# Antibody substitutions at the surface of a CRISPR-associated protein

The target is a CRISPR-associated protein, or one domain of it, from the Terrabacteria group of bacteria. The binder is an antibody Fv.

Target sequence: MALMYAKVKITGTKPLLLNSFSTETLSLERKERSGVAGNDPEEWKRTYTANENGQLYVDPSYIFGCMREASKYTKSGRGSIQPKLSATLQVLSSSIYFNRFIPEEISQDKSRPVYLDVRSVRNPSTRGRNIRYRVGLSPNWETEFEIIWDNTLVATQQIKAILHDAGMLVGLADGRSIGYGRFEVDTIETMLYEEYKNIDKKVAVNAQKTSI

Starting design: VH: QVQLTESGPGLVAPSQSLSITCTVSGFSLRTNEVHWVRQPPGKGLEWLVVIESDGSTYYNSALKSRLSISKDNSKSQVFLKMNSLQTDDTAMYYCARGWDMDYWGQGTTLTVSS VL: DIELTQSPATLSVTPGDSVSLSCRASQSVRYYLHWYQQKSHESPRLLIKYASSLASGIPSRFSGSGSGTDFTLSINSVETEDFGMYFCQQSYENPLTFGGGTKLEIK

The two are predicted to dock like this:
């Protein structure tokens, strides 16, 4: 049994709509309003994660969940590959960074790389409509991520099909049911994981040899 | 720049074996799969086989009993062998890179004739 | 094996015309359908991947549509360099298969 590694680069074809929760922005007085009625113009400040330089990222579970959902479209025996994929897929990256940065001033101008998405959504609990304020990334957003899997459980060709289905049919982040978060796969560079680790060791040894 | 170049014997007698080589440059066989596709004169394209980056192989089932593929990553070469050649195996043989077959070689002509 | 049937076999047009080429699969290939151009004495060139995605370096006058079993390659305002053979190919299941081709020729 052999672990495979892939470096995957993707480009967004539809807007990416962020909706992550951050405890740093949660206040006690606002706890009872969260997630039910919406209508908070400051909601967008809690919908994204960024590093100290303002670069936007998402948790690697976004990649895992997207690929897991997409795997239902790849046949394996009498069912789909989804149980096997769920058992072996790992996303190595600790954060999935985009080529986009949170601006000091956000606007609703959808032509900007990062914009304020304002839309009315149905609240199934109250039967009313809520106004949501979320950070959006306009199309042509880019990211890359690294994955590993056992090629005796999921073949490399099945991983490639899952990645294409992930972009075409599932998407990342919020708003996927209305077609947001879609992407195209630009490159899938695969190798044996042991070979990948040997490349890393060789780079580290060379850097150590050249430092004095 | 990405390049694939096929080389082979050109002319082979019926019942003999074919051995053709795809030499690649501008990318690594450790990270990319390679396909073999053939085209009889004046006709369409027929997919033969793929070898994945990890060495896994998938054959056209109609030809599987006669085909074998291998590669040498360090030499950047992919090898196609086909046994029991017949005159209807006469075709242009191409190698192509990647799951989307975005780069193709120029092809090598095989003629099977007595 | 999934059989791809292309029609028409030959399409004669004048430069500037817009054309549509058909590809039909014997069973659903979902969107795993790709289009190639092959000019005389040349290797195939990828035009459209995954039914509708334009390949790198391909002019926007080429477009693809369809899903499941019925697919269309469209060329808006044919140019003289577009004459040649066009093939569809499915990657939904092994063996990968190609259509028989449509010849686009000058009228």
């Amino acid at each position: 049994m052999a672990l495979m590694y892939a470096k995957v680069k993707i480009t967004g074809t539809k807007p990416l709509l962020l909706n992550s929760f951050s405890t740093e922005t949660l206040s006690l007085e606002r706890k009872e309003r969260s997630g039910v009625a919406g209508n908070d113009p400051e909601e967008w400040k809690r919908t994204y994660t960024a590093n100290e330089n303002g670069q936007l990222y998402v948790d690697p579970s976004y990649i895992f969940g997207c690929m897991r959902e997409a795997s239902k479209y790849t046949k394996s025996g009498r069912g789909s590959i989804q149980p096997k994929l769920s058992a072996t897929l790992q996303v190595l990256s600790s954060s999935i960074y985009f080529n986009r940065f949170i601006p000091e001033e956000i606007s609703q101008d959808k032509s900007r790389p990062v914009y304020l998405d304002v839309r009315s959504v149905r609240n199934p609990s109250t039967r009313g409509r809520n106004i949501r304020y979320r950070v959006g990334l306009s199309p042509n957003w880019e990211t890359e991520f690294e994955i590993i899997w056992d090629n005796t459980l999921v073949a490399t060709q099945q991983i490639k099909a899952i990645l294409h289905d992930a972009g075409m049919l599932v998407g990342l982040a919020d708003g996927r049911s209305i077609g947001y978060g879609r992407f195209e796969v630009d490159t899938i560079e695969t190798m044996l994981y042991e070979e990948y680790k040997n490349i890393d060791k060789k780079v580290a040894v060379n850097a150590q040899k050249t430092s004095i | 720049q990405v390049q694939l170049t096929e080389s082979g014997p050109g002319l082979v007698a019926p019942s003999q074996s074919l051995s053709i080589t795809c030499t690649v440059s501008g990318f690594s066989l450790r990270t990319n799969e390679v396909h073999w596709v053939r085209q009889p004169p004046g006709k369409g394209l027929e997919w033969l086989v793929v070898i994945e980056s990890d060495g896994s192989t998938y054959y056209n089932s109609a030809l599987k009993s006669r085909l074998s593929i291998s590669k040498d990553n360090s030499k950047s070469q992919v090898f196609l062998k086909m046994n029991s050649l017949q005159t209807d195996d006469t075709a242009m043989y191409y190698c192509a890179r990647g799951w989307d077959m975005d780069y193709w070689g120029q092809g090598t002509t095989l003629t099977v004739s007595s | 094996d999934i059989e791809l049937t292309q029609s028409p076999a030959t399409l004669s047009v004048t430069p500037g015309d817009s054309v549509s080429l058909s590809c039909r699969a014997s069973q659903s290939v979902r969107y795993y359908l790709h289009w190639y151009q092959q000019k005389s004495h040349e290797s195939p060139r990828l035009l459209i991947k995954y039914a509708s995605s334009l390949a790198s370096g391909i002019p926007s006058r080429f477009s693809g549509s369809g899903s499941g079993t019925d697919f269309t390659l469209s060329i808006n305002s044919v140019e003289t360099e577009d004459f040649g053979m066009y093939f569809c190919q499915q990657s939904y299941e092994n063996p990968l298969t190609f259509g028989g081709g449509t010849k686009l020729e000058i009228k």

The site combines a helical face, running from Thr156 to Leu169, with a strand from Glu184 to Met191. Numbering is sequential along each chain; antibody residues are marked VH or VL, and unmarked residues are the target's. All structures and effects on binding are computed, reflecting a model's judgement of each interface rather than any measurement.

## VH Leu30, VH Asp53 and VL Ala53

Leucine in place of VH Arg30, aspartate in place of VH Ser53 and alanine in place of VL Ser53 are predicted to impair binding severely. The arginine forms a salt bridge with Glu195, while the VH and VL serines hydrogen-bond to Thr190 and Glu184, respectively. The variant has no reliable pose, so these losses cannot be weighed separately.

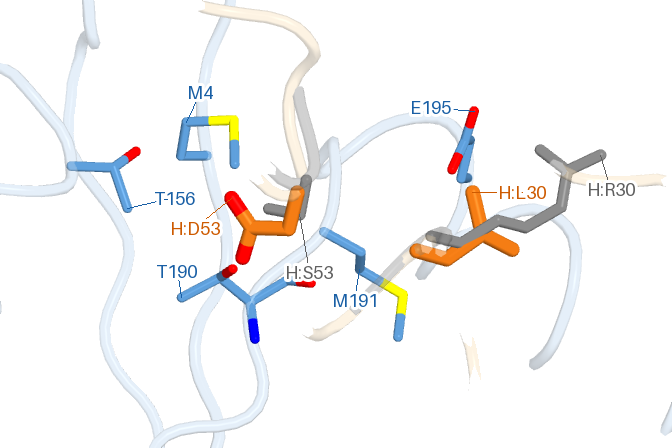
VH Asp53 and VH Leu30 overlaid on the earlier pose near Thr190 and Glu195, with old side chains gray, new ones orange and target residues blue. In every panel, a dashed line is a polar contact in that particular model; the text follows the consensus of the predictions, so the two can differ.

## VH Asp31 and VL Ala31

Aspartate in place of VH Thr31 and alanine in place of VL Tyr31 bring a large predicted loss. The threonine lies against Glu189, Thr190 and Met191, where an acid may be repelled. Alanine cannot reproduce the tyrosine's hydrogen bonds to His164 and Asp165 or its packing against Met168 and Leu169.

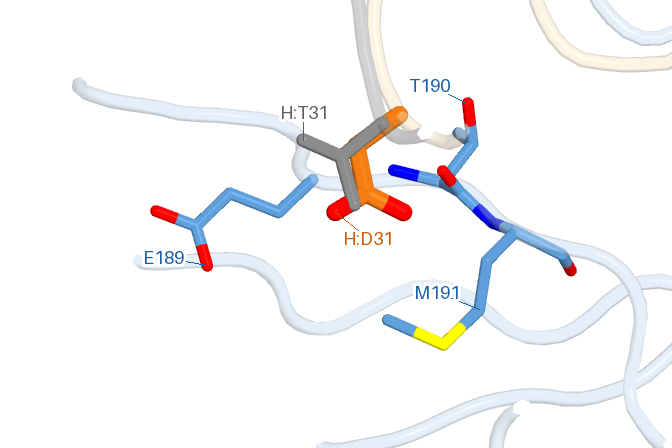
VH Asp31 overlaid on the earlier pose beside Glu189, Thr190 and Met191.

## VH Tyr32 and VL Asp93

Tyrosine in place of VH Asn32, with aspartate in place of VL Glu93, is predicted to improve binding. Neither original residue makes a lasting contact, nor does the aspartate. The new ring grazes Thr187 and Glu189, and VH Trp99 gains packing against Gln157, though these modest changes hardly explain the result. Both substitutions are carried forward.

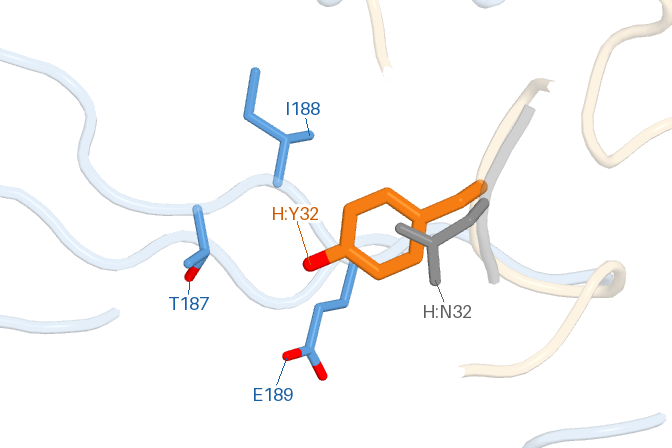
VH Tyr32 beside Thr187, Ile188 and Glu189.

## VH Ser33, VH Val54 and VH Thr99

With serine in place of VH Glu33, valine in place of VH Asp54 and threonine in place of VH Trp99, predicted affinity is far lower. The original residues supply, in order, a salt bridge with Lys160, contacts with Met4 and Asn151, and packing against Gln157. No dependable pose emerges, possibly because Lys160 loses an acidic partner.

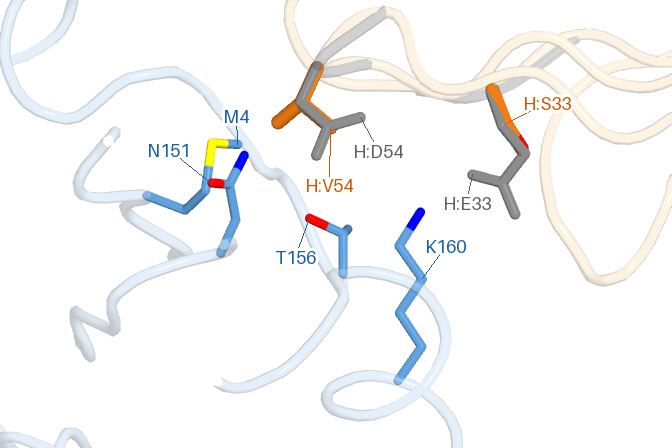
VH Val54 and VH Ser33 overlaid on the earlier pose near Met4, Asn151 and Lys160.

## VH Ala53 and VL Arg31

A variant with alanine in place of VH Ser53 and arginine in place of VL Tyr31 is much less likely to bind, by the model. Alanine lacks the hydroxyl that bonds to Thr190. Arginine could in principle pair with Asp165, but probably substitutes poorly for a ring resting on Met168 and Leu169.

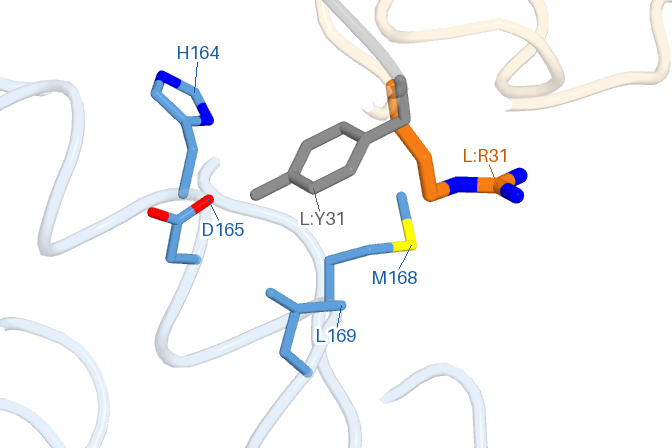
VL Arg31 overlaid on the earlier pose near Asp165, Met168 and Leu169.

## VH Asp56 and VH Thr100

Aspartate in place of VH Ser56 and threonine in place of VH Asp100 leave predicted binding essentially unchanged. Neither position engages the target steadily before or after, which may explain the tolerance. The variant is not retained.

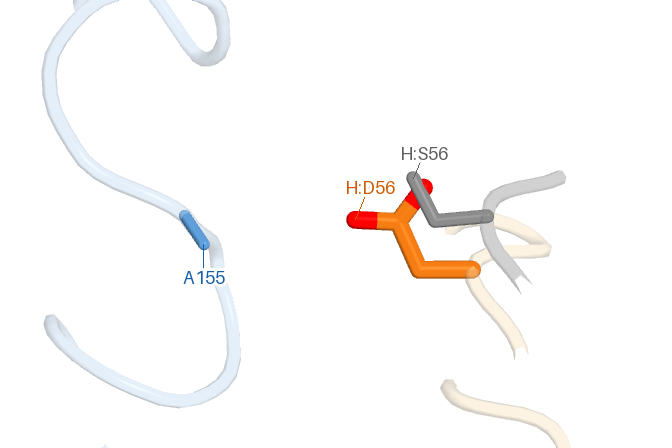
VH Asp56 shown with Ala155.

## VH Tyr53 and VH Gln58

Tyrosine in place of VH Ser53 and glutamine in place of VH Tyr58 are predicted to weaken binding greatly. A bulky ring may not fit where the serine bonds to Thr190, and glutamine removes the aromatic surface lying against Gln157.

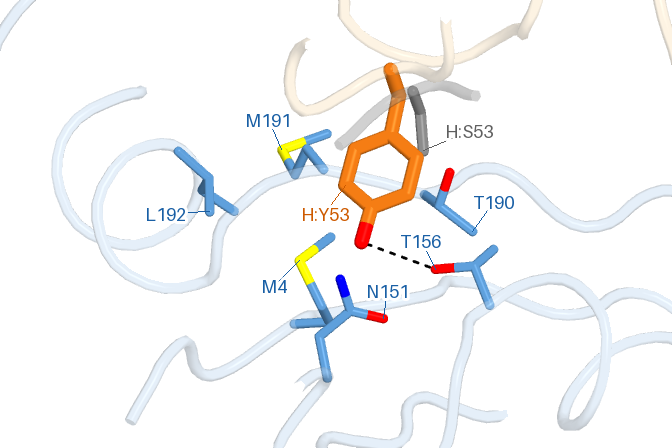
VH Tyr53 near Met4, Thr190 and Met191.

## VH Phe30, VH Ser33 and VH Lys53

Phenylalanine in place of VH Arg30, serine in place of VH Glu33 and lysine in place of VH Ser53 cause a steep predicted loss. Salt bridges to Glu195 and Lys160 are given up, along with the hydroxyl that meets Thr190. The model cannot place this variant with confidence.

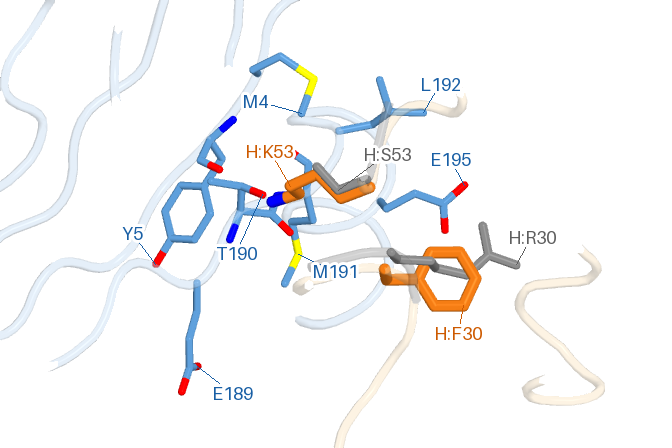
VH Lys53 and VH Phe30 overlaid on the earlier pose near Thr190, Met191 and Glu195.

## VH Ser30 and VH Leu99

With serine in place of VH Arg30 and leucine in place of VH Trp99, predicted affinity holds about level. The Glu195 salt bridge gives way to backbone hydrogen bonding with Thr190, and leucine drops the packing against Gln157. Neither original side chain therefore seems essential in this pose. The best design so far stands.

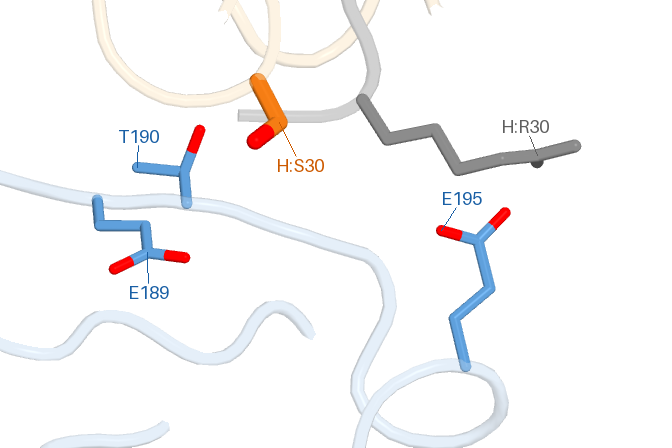
VH Ser30 with Glu189, Thr190 and Glu195.

## VH Leu98, VH Thr100 and VL Tyr96

Leucine in place of VH Gly98, threonine in place of VH Asp100 and tyrosine in place of VL Leu96 give a predicted gain, and all are carried forward. None of the original residues holds a steady contact, and of the new ones only the leucine brushes the target, at Asp186.

The benefit may be indirect, because the pose shifts. VH Thr31 gains a hydrogen bond to Glu189, VH Tyr32 settles against Thr187, and VH Ser53 bonds to the Thr190 backbone. VH Trp99 now lies against His164 and the strand from Val185 to Ile188. In exchange, the Glu195 salt bridge and some packing against Gln157 and Met4 disappear.

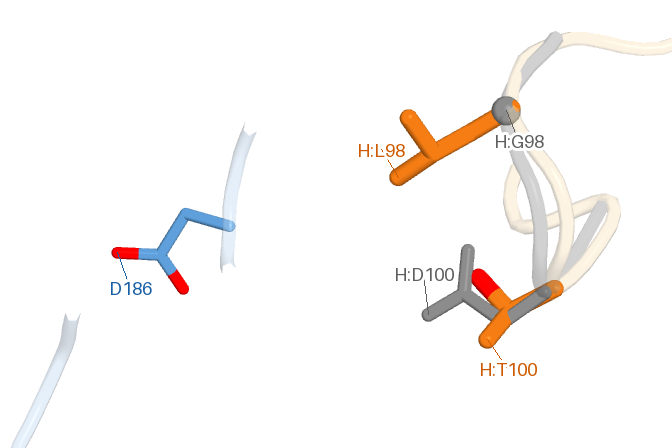
VH Leu98 and VH Thr100 shown with Asp186, with the old binder overlaid on the new pose.

## VH Ser31 and VH Tyr99

Serine in place of VH Thr31 and tyrosine in place of VH Trp99 make little difference to predicted binding. The pose moves again: serine trades the Glu189 hydrogen bond for one to the Thr190 backbone, while tyrosine bonds to Gln157 instead of covering the strand. Gains and losses apparently balance, and the variant is set aside.

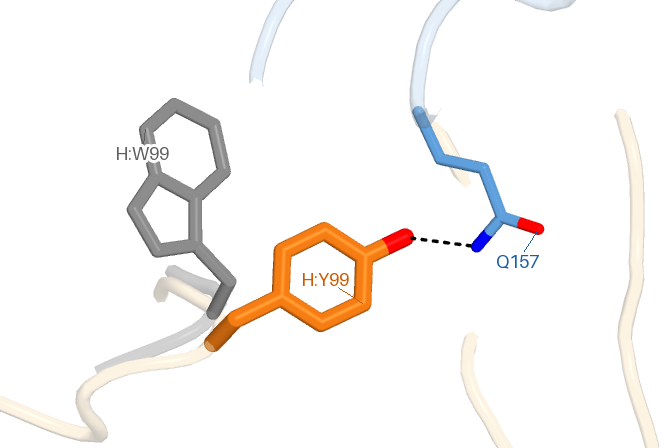
VH Tyr99 beside Gln157, with the old binder overlaid on the new pose.

## VL Arg32 and VL Asp53

Arginine in place of VL Tyr32 and aspartate in place of VL Ser53 are predicted to impair binding sharply. The tyrosine both rests on His164 and bonds to Asp165, a dual role that flexible arginine may not fill. Aspartate puts a negative charge where the serine bonds to Glu184, inviting repulsion.

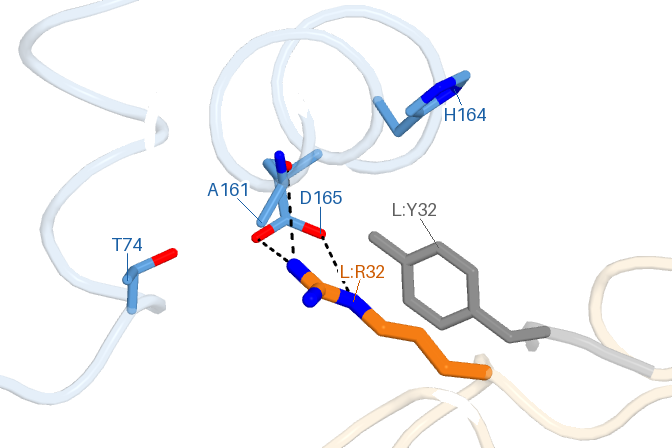
VL Arg32 near Ala161, His164 and Asp165.

## VH Leu32, VH Tyr53 and VL His49

Predicted affinity falls a long way with leucine in place of VH Tyr32, tyrosine in place of VH Ser53 and histidine in place of VL Lys49. These substitutions disturb strand contacts at Thr187, Thr190 and Glu184, respectively. Histidine, shorter and mostly uncharged, is unlikely to preserve the framework lysine's salt bridge.

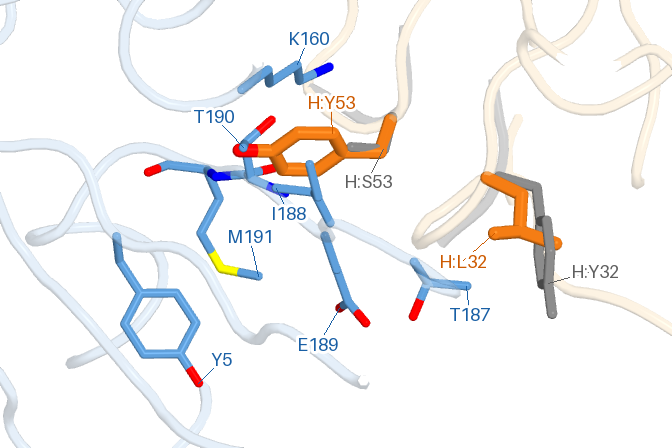
VH Tyr53 and VH Leu32 overlaid on the earlier pose along Thr187 to Met191.

## VH Glu54 and VH Trp58

Glutamate in place of VH Asp54 and tryptophan in place of VH Tyr58 make binding far less likely, by the model. The aspartate now bonds to Thr190, and the tyrosine lies against Gln157. Both replacements are chemically similar but larger, suggesting limited room at one position or both.

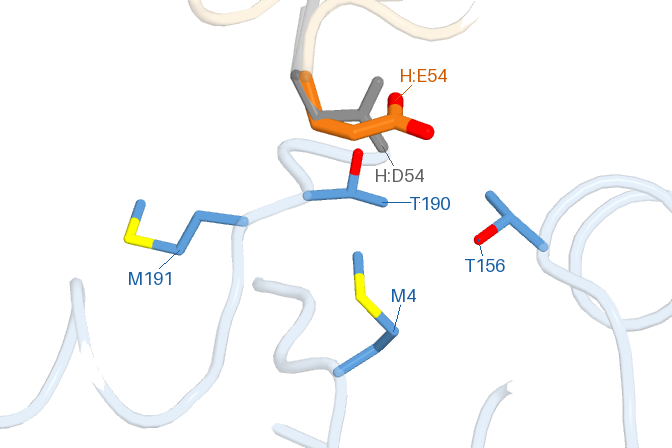
VH Glu54 near Met4, Thr156 and Thr190.

## VL Lys30, VL Ser50 and VL Asn53

Lysine in place of VL Arg30, serine in place of VL Tyr50 and asparagine in place of VL Ser53 produce a major predicted loss. Lysine keeps the charge that pairs with Asp165, and asparagine might still bond to Glu184. The likeliest cost is the tyrosine, which bonds to His164 and covers Met168, although no settled pose confirms this.

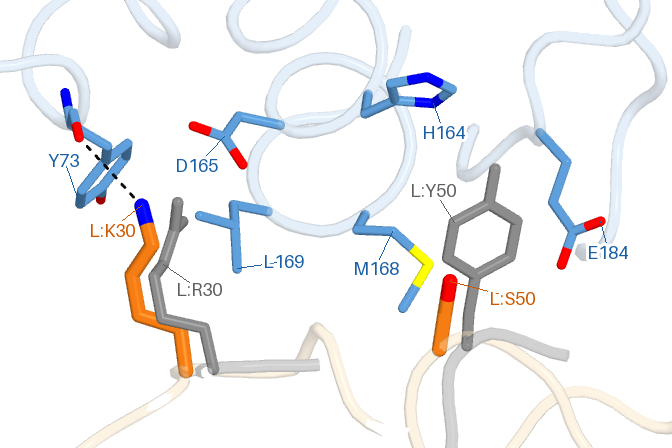
VL Lys30 and VL Ser50 near His164, Asp165 and Met168.

## VH Arg31 and VH Asn32

Arginine in place of VH Thr31 and asparagine in place of VH Tyr32 are predicted to weaken binding markedly. Both original residues lie against Thr187, and the threonine also bonds to Glu189. The starting design accommodates asparagine, so crowding by arginine is the more plausible cause.

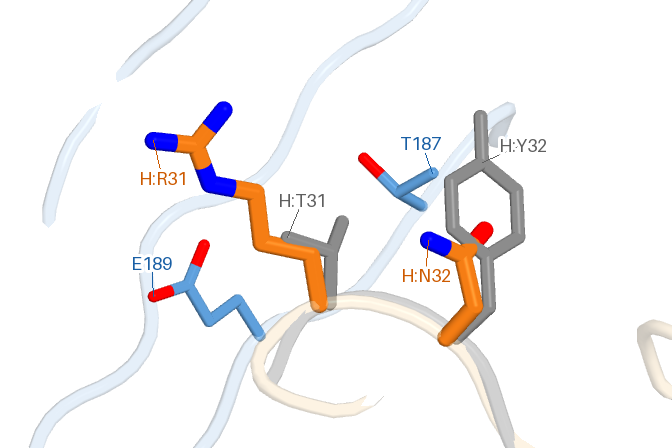
VH Arg31 and VH Asn32 overlaid on the earlier pose beside Thr187 and Glu189.

## What the predictions favor

The best design overall carries VH Tyr32, VH Leu98, VH Thr100, VL Asp93 and VL Tyr96. Its interface is confidently modelled, and its predicted binding is far better than that of the starting design.

Final design: VH: QVQLTESGPGLVAPSQSLSITCTVSGFSLRTYEVHWVRQPPGKGLEWLVVIESDGSTYYNSALKSRLSISKDNSKSQVFLKMNSLQTDDTAMYYCARLWTMDYWGQGTTLTVSS VL: DIELTQSPATLSVTPGDSVSLSCRASQSVRYYLHWYQQKSHESPRLLIKYASSLASGIPSRFSGSGSGTDFTLSINSVETEDFGMYFCQQSYDNPYTFGGGTKLEIK

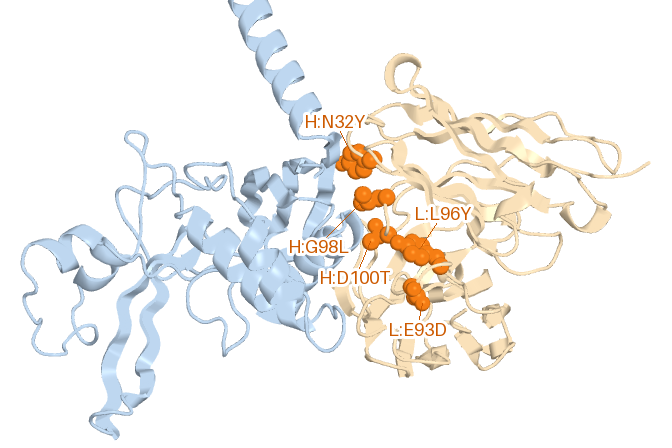
The final complex, with the target pale blue, the binder pale orange and side chains that differ from the start as orange spheres.

On the helix, the predictions favor tyrosines at VL 31, 32 and 50, which combine hydrogen bonding to His164 or Asp165 with packing on His164, Met168 and Leu169. They also favor complementary charges: VH Glu33 and VH Glu52 at Lys160, VL Arg30 at Asp165, and VL Lys49 at Glu184. VH Tyr58 supplies a ring against Gln157.

Along the strand, small polar side chains are preferred: threonine or serine at VH 31, VH Ser53 and VH Asp54 at Thr190, and VL Ser53 at Glu184. VH Tyr32 and VH Trp99 add packing, although VH 99 also tolerates leucine or tyrosine.

The changes to avoid are enlarging those small residues, placing acids beside Glu184 or Glu189, and removing the VL tyrosines or the charge of VH Glu33. Because substitutions always come in groups, these preferences remain inferences. Both predicted gains arise at positions that previously made no steady contact, with the side chains already engaging the target left intact.